Antibody side chains at an amicyanin interface

The target is amicyanin, a small copper protein of Alphaproteobacteria that carries electrons.

Target sequence: MKPTFVMLIAAALVTGPALGADHEVMIRGMAFQPASLSVSPGDTVTLVNAEGAAHTATARGGGFDTGRLKRDQSATIRIAAAGSLSYFCKLHPAMKGRIAAR

The site consists mostly of loops, with a stretch of strand alongside, and mixes charged side chains with nonpolar patches. The binder is an antibody Fv.

Starting design: VH: QVQLVQSGAEVKKPGASVKVSCKASGYTFTSEDINWVRQAPGQGLEWMGWINPHKGWTDYAQKVQGRVTMTADTSTSTAYMDLRSLRSDDTAVYYCARASYEDTHVFMDVWGQGTTVTVSS VL: DIVMTQTPLSLSVTPGQPASISCKSSQSVVDDYGINYLYWYLQKPGQPPQLLIYEASNRFSGVPDRFSGSGSGTDFTLKISRVEAEDVGIYYCMQSLDSPDTFGQGTKVEIK

Computed backbone of the complex, before any changes:
Amino acid sequence: MKPTFVMLIAAALVTGPALGADHEVMIRGMAFQPASLSVSPGDTVTLVNAEGAAHTATARGGGFDTGRLKRDQSATIRIAAAGSLSYFCKLHPAMKGRIAAR
Amino acid sequence: QVQLVQSGAEVKKPGASVKVSCKASGYTFTSEDINWVRQAPGQGLEWMGWINPHKGWTDYAQKVQGRVTMTADTSTSTAYMDLRSLRSDDTAVYYCARASYEDTHVFMDVWGQGTTVTVSS
Amino acid sequence: DIVMTQTPLSLSVTPGQPASISCKSSQSVVDDYGINYLYWYLQKPGQPPQLLIYEASNRFSGVPDRFSGSGSGTDFTLKISRVEAEDVGIYYCMQSLDSPDTFGQGTKVEIK
Repeated sequence: MKPTFVMLIAAALVTGPALGADHEVMIRGMAFQPASLSVSPGDTVTLVNAEGAAHTATARGGGFDTGRLKRDQSATIRIAAAGSLSYFCKLHPAMKGRIAAR
Repeated sequence: QVQLVQSGAEVKKPGASVKVSCKASGYTFTSEDINWVRQAPGQGLEWMGWINPHKGWTDYAQKVQGRVTMTADTSTSTAYMDLRSLRSDDTAVYYCARASYEDTHVFMDVWGQGTTVTVSS
Repeated sequence: DIVMTQTPLSLSVTPGQPASISCKSSQSVVDDYGINYLYWYLQKPGQPPQLLIYEASNRFSGVPDRFSGSGSGTDFTLKISRVEAEDVGIYYCMQSLDSPDTFGQGTKVEIK
């Protein structure tokens, strides 16, 4: 049972060059893998929890919060704008990640 | 001062839908998840699912998957649970509960007063 | 789904005497890092549930110290050292390691 949240942009029909890429962040070993991720605005990031401990991916400053991802659960977030997002796990604050969109 | 206040009791016929509201106050609504738990008459507690109000992420129990939709309106700090295709075994008290994070712990600390939904043929 | 089994289902206690409630899970509720996602709730007559114990053994804020939780893995116990009239109600254990969250059947505690 793998609940996945996906927010789709209704106006984003395929009308030209490739749609935004999807990037994967694996949560394993008490870490986000990769911990630093470079993307483009319009891309998505899918966080997948591959271990038995629950984790969140929570952006500082309120950009996103996946809530509690249990074993094998995932969440997909859309990166709408250029900028940098630092995020962490609310249950394990030493777990940190960064998404840079350029 | 943190409070969850739910909508009033409902009587429904099988096949109908019900939408229960849960209005939050006393905290930042988008910072904590809202769970829904029901209790049939004379029975124990049954978790139905939860919603993250910030972006609408949800997780539903398999038993109600396909019949339930949980939503949140951040402008009114109100969560909703919509249960469709009602059956008599959906008769229960429906609770909303806040799951909060404190010092690396997570727990359901604040509960609404409950909403009785009666489904009778 | 992880099945939570409570015993006993009903308990009648003389005021001031101890009470003990067992909760067993069909699978371990310990995560890879040793945290037990096991919770205890009390539902007093006519009220919503209220949290007593989180992560097997931590008392929630405001819960009297006569309540204590213990156990790990699949076997857990809630103890009330001296039962008071205000402790009457139904006690539930709950696991939150795996989705869905699941509750035990409840243990009704009464004063006799």

Binder residues carry H: for the heavy chain or L: for the light chain, and residues without a prefix belong to the target. Numbering is sequential along each chain. Broadly, the heavy chain faces the target around Phe64, Gln73 and Leu91, while the light chain faces Met30, Glu51 to Ala53, and Arg68 to Arg71.

All structures and binding outcomes here come from computation, not measurement. Each mutant is made from, and compared with, the best design so far, called the parent.

What happens if we change H:His54 to Tyr and H:Thr58 to Phe?

Prediction: The modelled interface is about as good as before, and the parent stays. In CDR-H2, tyrosine keeps histidine's hydrogen bond to the target's Gly62 backbone and its contact with Phe64, and also rests against Gly63. Neither residue at H:58 steadily touches the target.

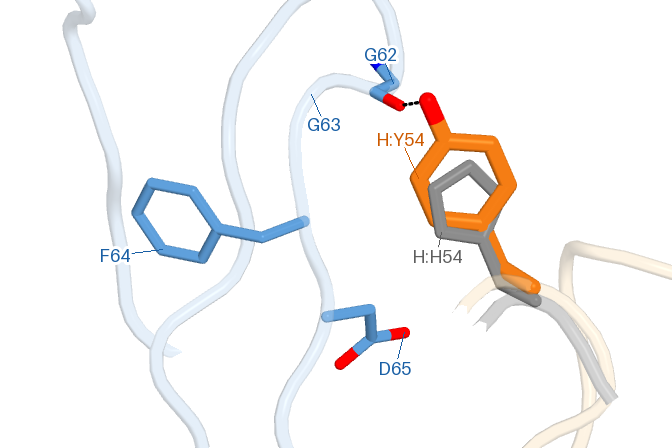
H:His54 to Tyr beside target Gly62 to Asp65, with the old side chain gray, the new one orange and the target blue. Here and below, any dashes link polar atoms that lie close in one sampled model; some don't hold up in repeat predictions, and the text doesn't count them.

Suppose we combine H:Asn52 to Tyr, L:Asp31 to Tyr, L:Asp32 to Glu and L:Ser96 to His?

Prediction: This is expected to reduce affinity sharply. In the parent, the two aspartates lie against target Ala53 and Gly52, and L:Ser96 hydrogen-bonds to Arg68 and Lys70. Every replacement is larger, so crowding is plausible, but the mutant cannot be placed reliably and no single change can be blamed.

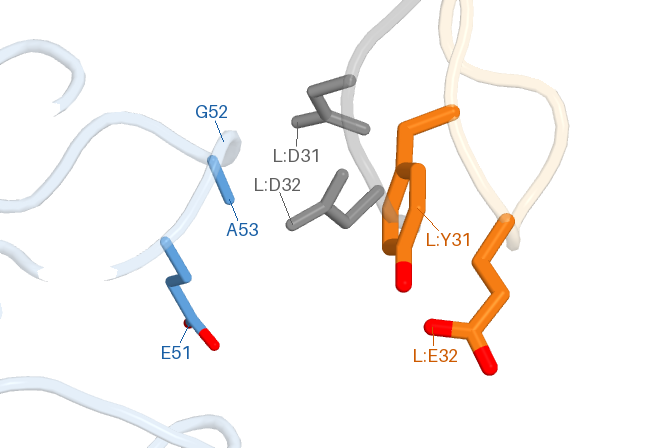
L:Asp31 to Tyr and L:Asp32 to Glu, overlaid on the parent's pose near target Glu51, Gly52 and Ala53.

How about H:Ser31 to Trp, H:Asp33 to Asn, H:Val106 to Ser and L:Asp31 to Leu?

Prediction: The modelled interface deteriorates badly, leaving no dependable binding arrangement. H:Val106 in CDR-H3 normally sits against target Arg68 and Leu91. Serine would offer them less nonpolar surface, though the other changes could matter as much.

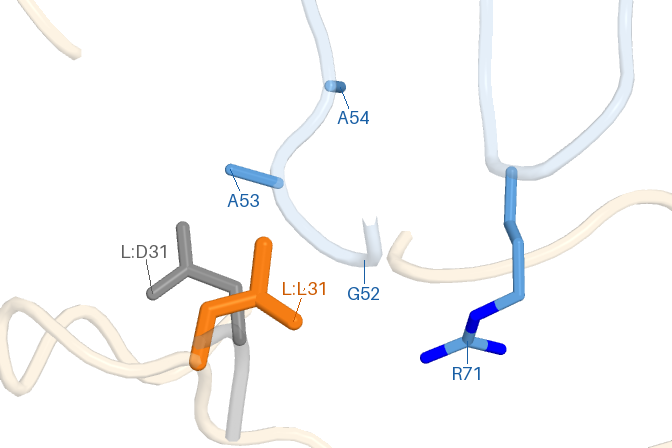
L:Asp31 to Leu, overlaid on the parent's pose near target Gly52, Ala53, Ala54 and Arg71.

What follows from H:Glu32 to Asp together with H:His54 to Ser?

Prediction: The modelled interface improves, and this mutant becomes the parent. Serine gives up the bond to target Gly62 and only grazes Phe64 and Asp65, while H:32 has no steady contact either way. Nearby, H:Trp57 leaves Phe5 and gains Thr76. A smaller residue may let CDR-H2 settle differently, but the two changes are not tested apart.

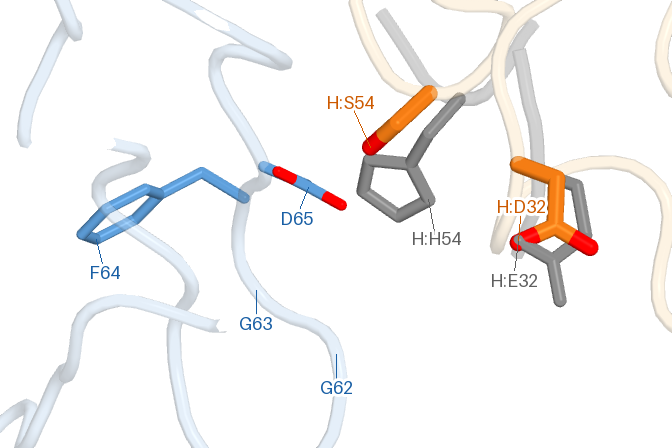
H:His54 to Ser and H:Glu32 to Asp, with target Gly62 to Asp65.

What does L:Asp32 to Phe do on its own?

Prediction: A large loss of affinity is expected. This CDR-L1 aspartate sits near the like charge of target Glu51, but it also touches Gly52 and hydrogen-bonds to its backbone. A phenyl ring removes the repulsion yet adds bulk and cannot make such a bond, which may be why no convincing complex emerges.

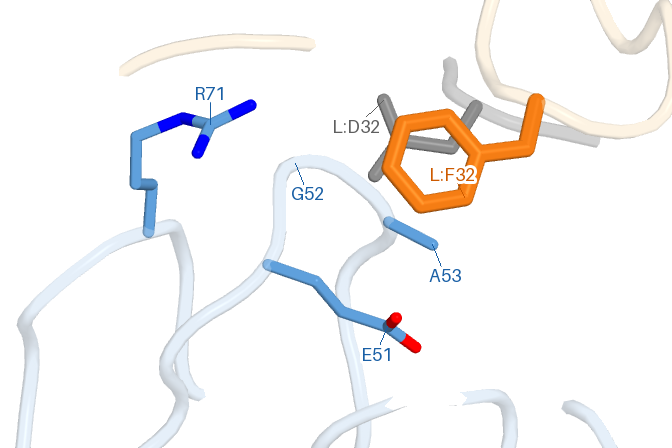
L:Asp32 to Phe, overlaid on the parent's pose near target Glu51, Gly52, Ala53 and Arg71.

Where do H:Tyr101 to Phe and L:Leu97 to Pro take us?

Prediction: The modelled interface deteriorates severely, and the antibody's position becomes uncertain. H:Tyr101 lies among target Thr56, Arg68, Lys90 and Leu91, whereas L:Leu97 only skims Gly52 and Lys70. The lost hydroxyl could matter, or proline could distort CDR-L3 next to L:Ser96.

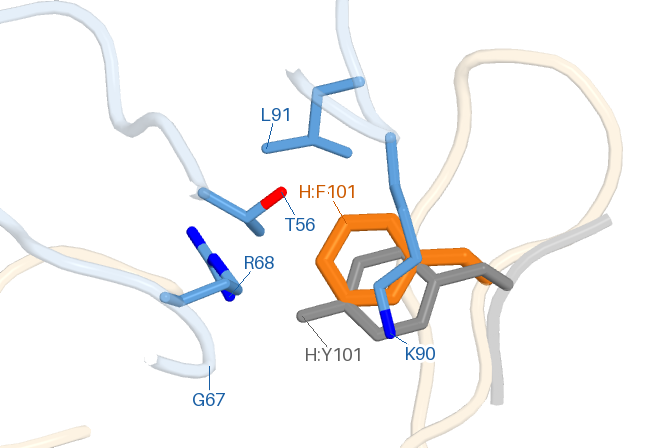
H:Tyr101 to Phe, overlaid on the parent's pose among target Thr56, Arg68, Lys90 and Leu91.

What would you expect from H:Asp33 to Leu, H:Ser54 to Phe, H:Tyr101 to Met and L:Ser96 to Asp?

Prediction: Together they are expected to reduce affinity greatly. H:Asp33 and H:Ser54 make only glancing contact in the parent, but the other changes replace the ring beside target Leu91 and the serine bonded to Arg68 and Lys70. Without a trustworthy structure, the cause remains open.

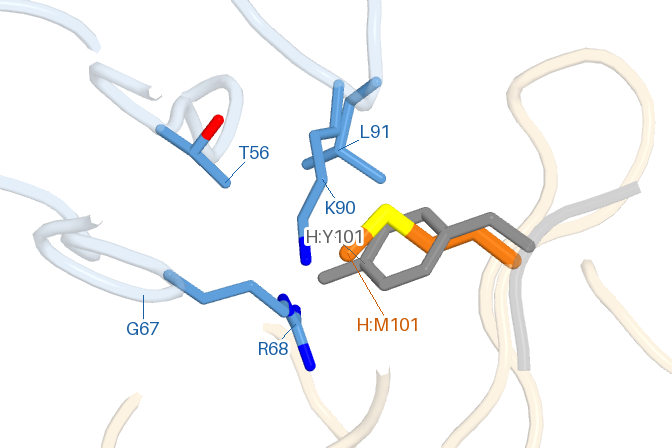
H:Tyr101 to Met, with target Thr56, Arg68, Lys90 and Leu91.

And H:Ser54 to Glu alone?

Prediction: The modelled interface deteriorates. Glutamate brushes target Gly62 to Phe64, while H:Trp50 and H:Asn52 lose Gly67 and H:Trp57 loses Thr76. The serine lies near Asp65, so a longer, negative side chain may be repelled there and displace its loop.

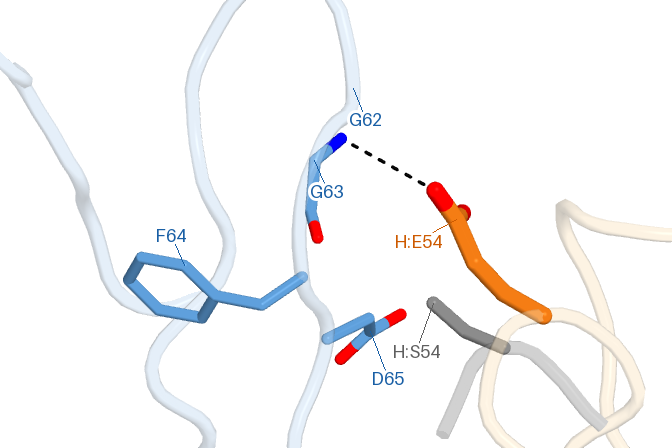
H:Ser54 to Glu beside target Gly62 to Asp65.

What if H:Tyr101 to Arg is paired with L:Tyr33 to Met?

Prediction: Expected affinity falls steeply, and no clear binding mode remains. In the parent, L:Tyr33 rests on target Met30, Glu51 and Ala53, hydrogen-bonding to Glu51 and the Met30 backbone. Losing that may contribute, as may bringing a positive charge at H:101 close to Arg68 and Lys90.

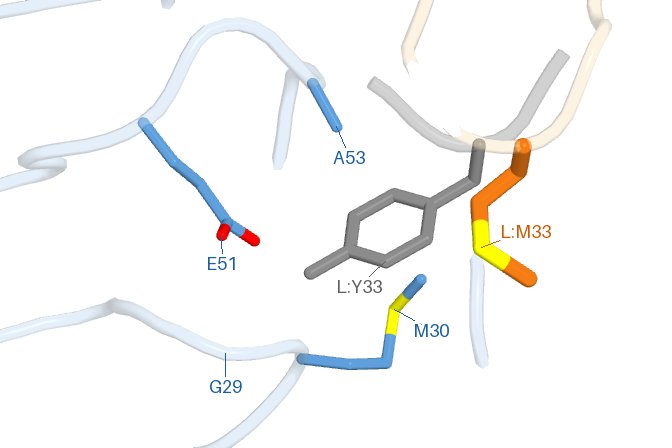
L:Tyr33 to Met, overlaid on the parent's pose near target Met30, Glu51 and Ala53.

How does a charge reversal, L:Asp32 to Lys, fare?

Prediction: It is expected to reduce affinity markedly. Lysine might seem a natural partner for target Glu51, yet the mutant finds no reliable placement. Taken with the phenylalanine result, this suggests that aspartate's compact fit and bond at Gly52 outweigh the neighboring charge.

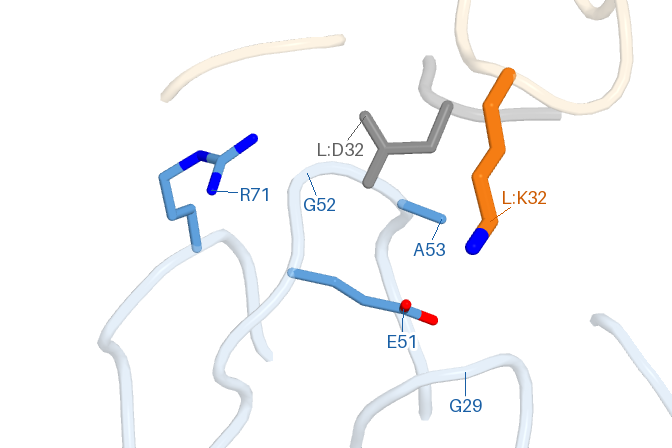
L:Asp32 to Lys, overlaid on the parent's pose near target Glu51, Gly52, Ala53 and Arg71.

What comes of H:Trp57 to Asn?

Prediction: This change is expected to enhance affinity, and it is carried forward. Tryptophan lies along the target strand at Ala75, Thr76 and Ile77. Asparagine instead meets Thr66 and hydrogen-bonds to its backbone, while H:Trp50 gains contact with Arg68. A small amide apparently suits this accessible backbone better than a broad ring suits the strand.

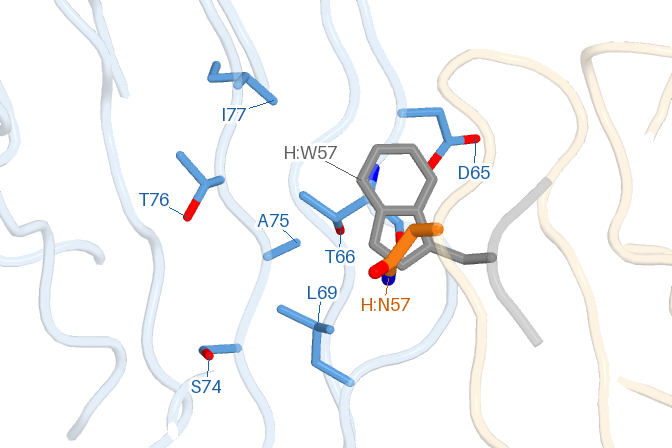
H:Trp57 to Asn, with target Thr66 and Ser74 to Ile77.

Now what about H:Ser31 to Arg with L:Asp31 to Lys?

Prediction: The modelled interface deteriorates greatly, with no well-defined complex. In the parent, the H:Ser31 backbone bonds to target Lys90, and L:Asp31 touches Ala53. Long, positive side chains may be unwelcome at a site already rich in lysine and arginine, though we cannot separate their effects.

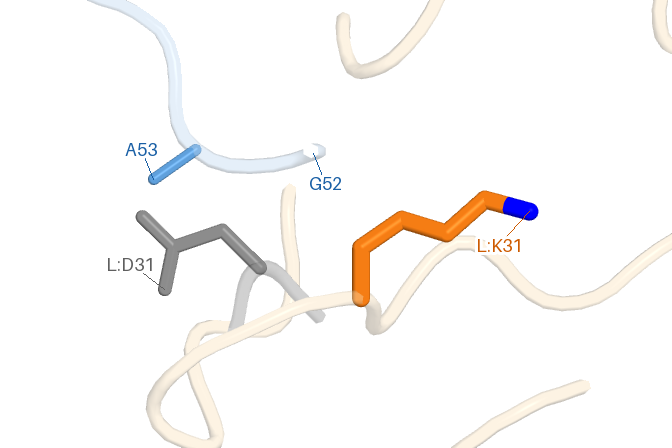
L:Asp31 to Lys beside target Gly52 and Ala53.

What is the result of H:Lys55 to Trp, H:Asp59 to Ser, H:Tyr101 to Trp and H:Thr104 to Asp?

Prediction: Affinity is expected to drop a long way. H:Trp55 extends from target Phe64 to Gly63 and Ile77, and H:Trp101 keeps the tyrosine's partners. However, H:Ser59 loses the bond to Gln73, and H:Asp104 puts a charge against nonpolar Leu91 and Pro93. Stripping water from a carboxylate is costly, making that last change a reasonable but unproven suspect.

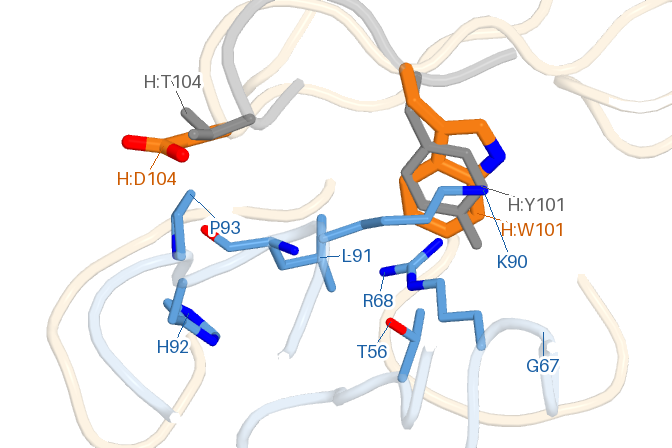
H:Tyr101 to Trp and H:Thr104 to Asp, with target Thr56, Arg68 and Lys90 to Pro93.

How does the design respond to H:Trp50 to Gln?

Prediction: Expected affinity is essentially unchanged, and the parent is kept. The tryptophan covers target Gly67 and Arg68, whereas glutamine scarcely reaches Arg68, and H:Asn52 loses contact with Asp65. Those contacts seem to contribute little on balance.

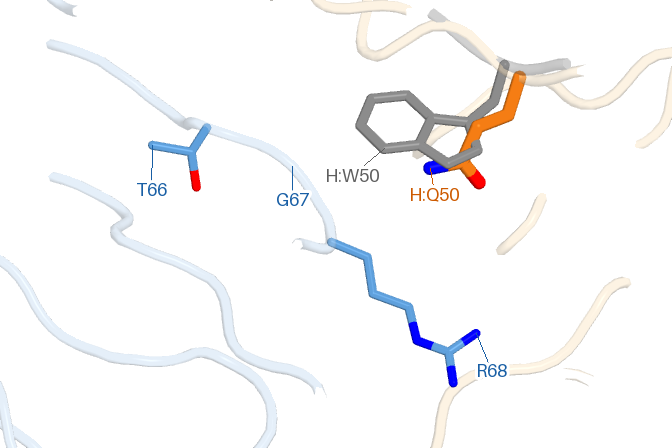
H:Trp50 to Gln beside target Thr66, Gly67 and Arg68.

Suppose we make H:Ser31 to Gly, H:Lys55 to Ile, H:Thr104 to Val and L:Tyr37 to Trp?

Prediction: The modelled interface improves, and all four changes pass into the parent. Where lysine touches target Phe64, H:Ile55 also reaches Asp65, Thr66 and Ile77. H:Val104 stays against Leu91 and Pro93 with a methyl in place of a hydroxyl, and L:Trp37 keeps Arg68 while adding Leu91. H:Gly31 preserves the backbone bond to Lys90. Better nonpolar packing is a likely explanation, with the credit belonging to the group.

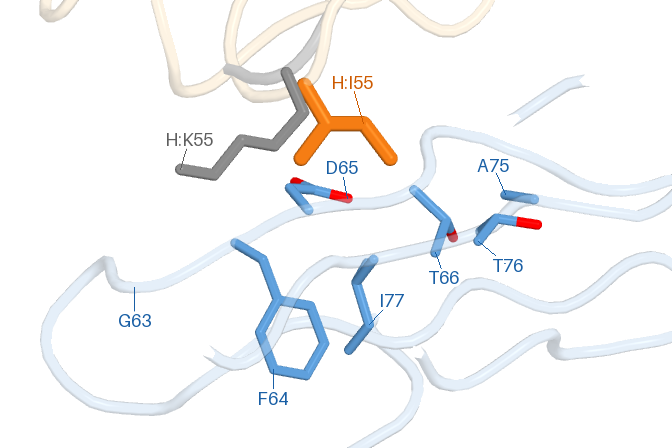
H:Lys55 to Ile, with target Phe64, Asp65, Thr66 and Ile77.

What does removing a charge through H:Asp59 to Asn do?

Prediction: The modelled interface holds level, so the aspartate stays. Asparagine maintains the hydrogen bond to target Gln73 and also leans against it, suggesting that this contact needs no charge. New bonds elsewhere, to Arg68 and Lys70, bring no clear benefit.

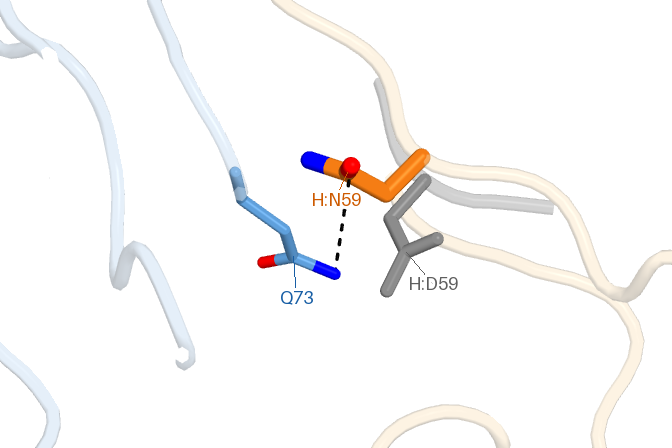
H:Asp59 to Asn beside target Gln73.

What happens with H:Asn52 to Ser and L:Tyr33 to Asn?

Prediction: Little difference in affinity is expected, and neither change is kept. H:Ser52 trades packing along target Asp65 to Gly67 for a hydrogen bond to the Asp65 backbone. L:Asn33 gives up Met30, Glu51 and Ala53 but bonds to His92, and H:Tyr101 gains a bond to the Arg68 backbone. The new bonds may offset the losses, so the tyrosine at L:33 appears replaceable in this setting.

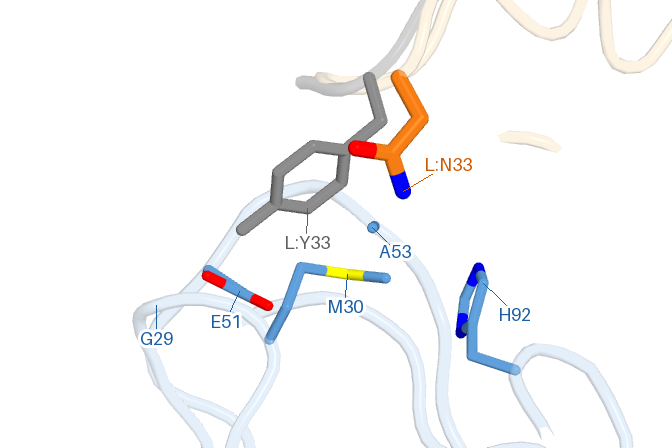
L:Tyr33 to Asn, with target Met30, Glu51, Ala53 and His92.

What would L:Asp101 to Ile do?

Prediction: It is expected to reduce affinity substantially. The CDR-L3 aspartate forms a salt bridge with target Lys70, while isoleucine makes only faint contact with Lys70 and Arg68. Since nothing else is changed, the lost charge pairing is the probable cause.

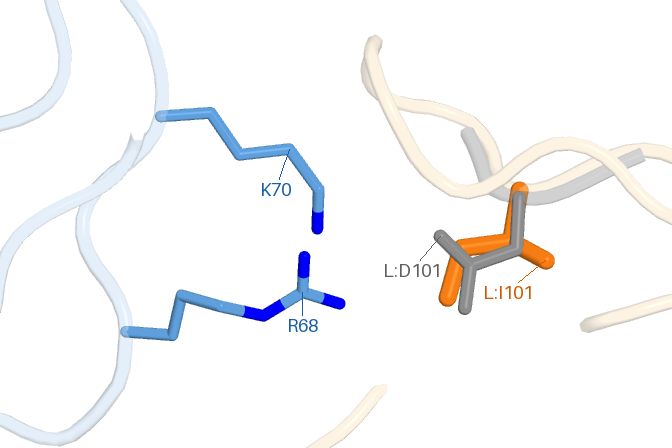
L:Asp101 to Ile beside target Arg68 and Lys70.

The best design overall carries H:Ser31 to Gly, H:Glu32 to Asp, H:His54 to Ser, H:Lys55 to Ile, H:Trp57 to Asn, H:Thr104 to Val and L:Tyr37 to Trp. Its interface is modelled with confidence and is predicted to be far better than that of the starting design.

Final design: VH: QVQLVQSGAEVKKPGASVKVSCKASGYTFTGDDINWVRQAPGQGLEWMGWINPSIGNTDYAQKVQGRVTMTADTSTSTAYMDLRSLRSDDTAVYYCARASYEDVHVFMDVWGQGTTVTVSS VL: DIVMTQTPLSLSVTPGQPASISCKSSQSVVDDYGINWLYWYLQKPGQPPQLLIYEASNRFSGVPDRFSGSGSGTDFTLKISRVEAEDVGIYYCMQSLDSPDTFGQGTKVEIK

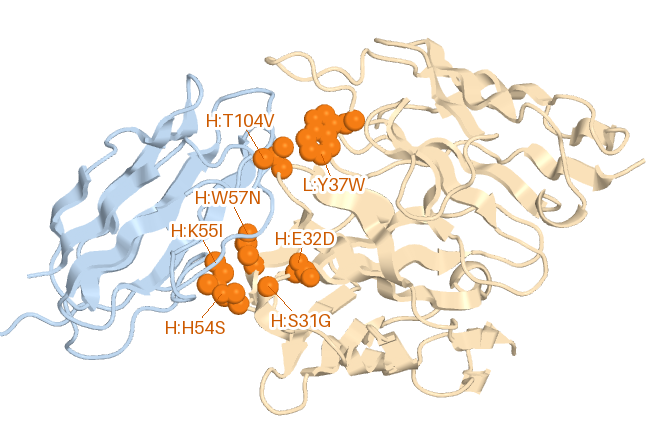
The whole final complex, with the target pale blue, the binder pale orange and side chains that differ from the start as orange spheres.

So what does amicyanin want from a binder? On the light chain, the predictions favor short polar side chains with specific partners. Single changes support L:Asp101 opposite target Lys70 and L:Asp32 at the Gly52 backbone. L:Ser96 bonds to Arg68 and Lys70, and L:Asp31 touches Ala53. Both look worth keeping, although they are only ever changed in combinations.

Around target Leu91 and Pro93, the predictions favor nonpolar and aromatic surface, supplied by H:Tyr101, H:Val104, H:Val106 and L:Trp37, again on evidence from grouped changes. Along Phe64 to Gly67, they favor small, neutral residues that bond to the target backbone, H:Ser54 at Asp65 and H:Asn57 at Thr66, with H:Ile55 spanning Phe64 and Ile77. There is more latitude at H:50, H:52, H:59 and L:33, where certain neutral polar replacements leave the modelled interface about as good.

The predictions disfavor a nonpolar replacement for the partner of Lys70, a bulky or positive residue at L:32, and glutamate at H:54. Less certainly, they argue against a charge on the Leu91 and Pro93 patch and against extra positive charge near Arg68 and Lys90.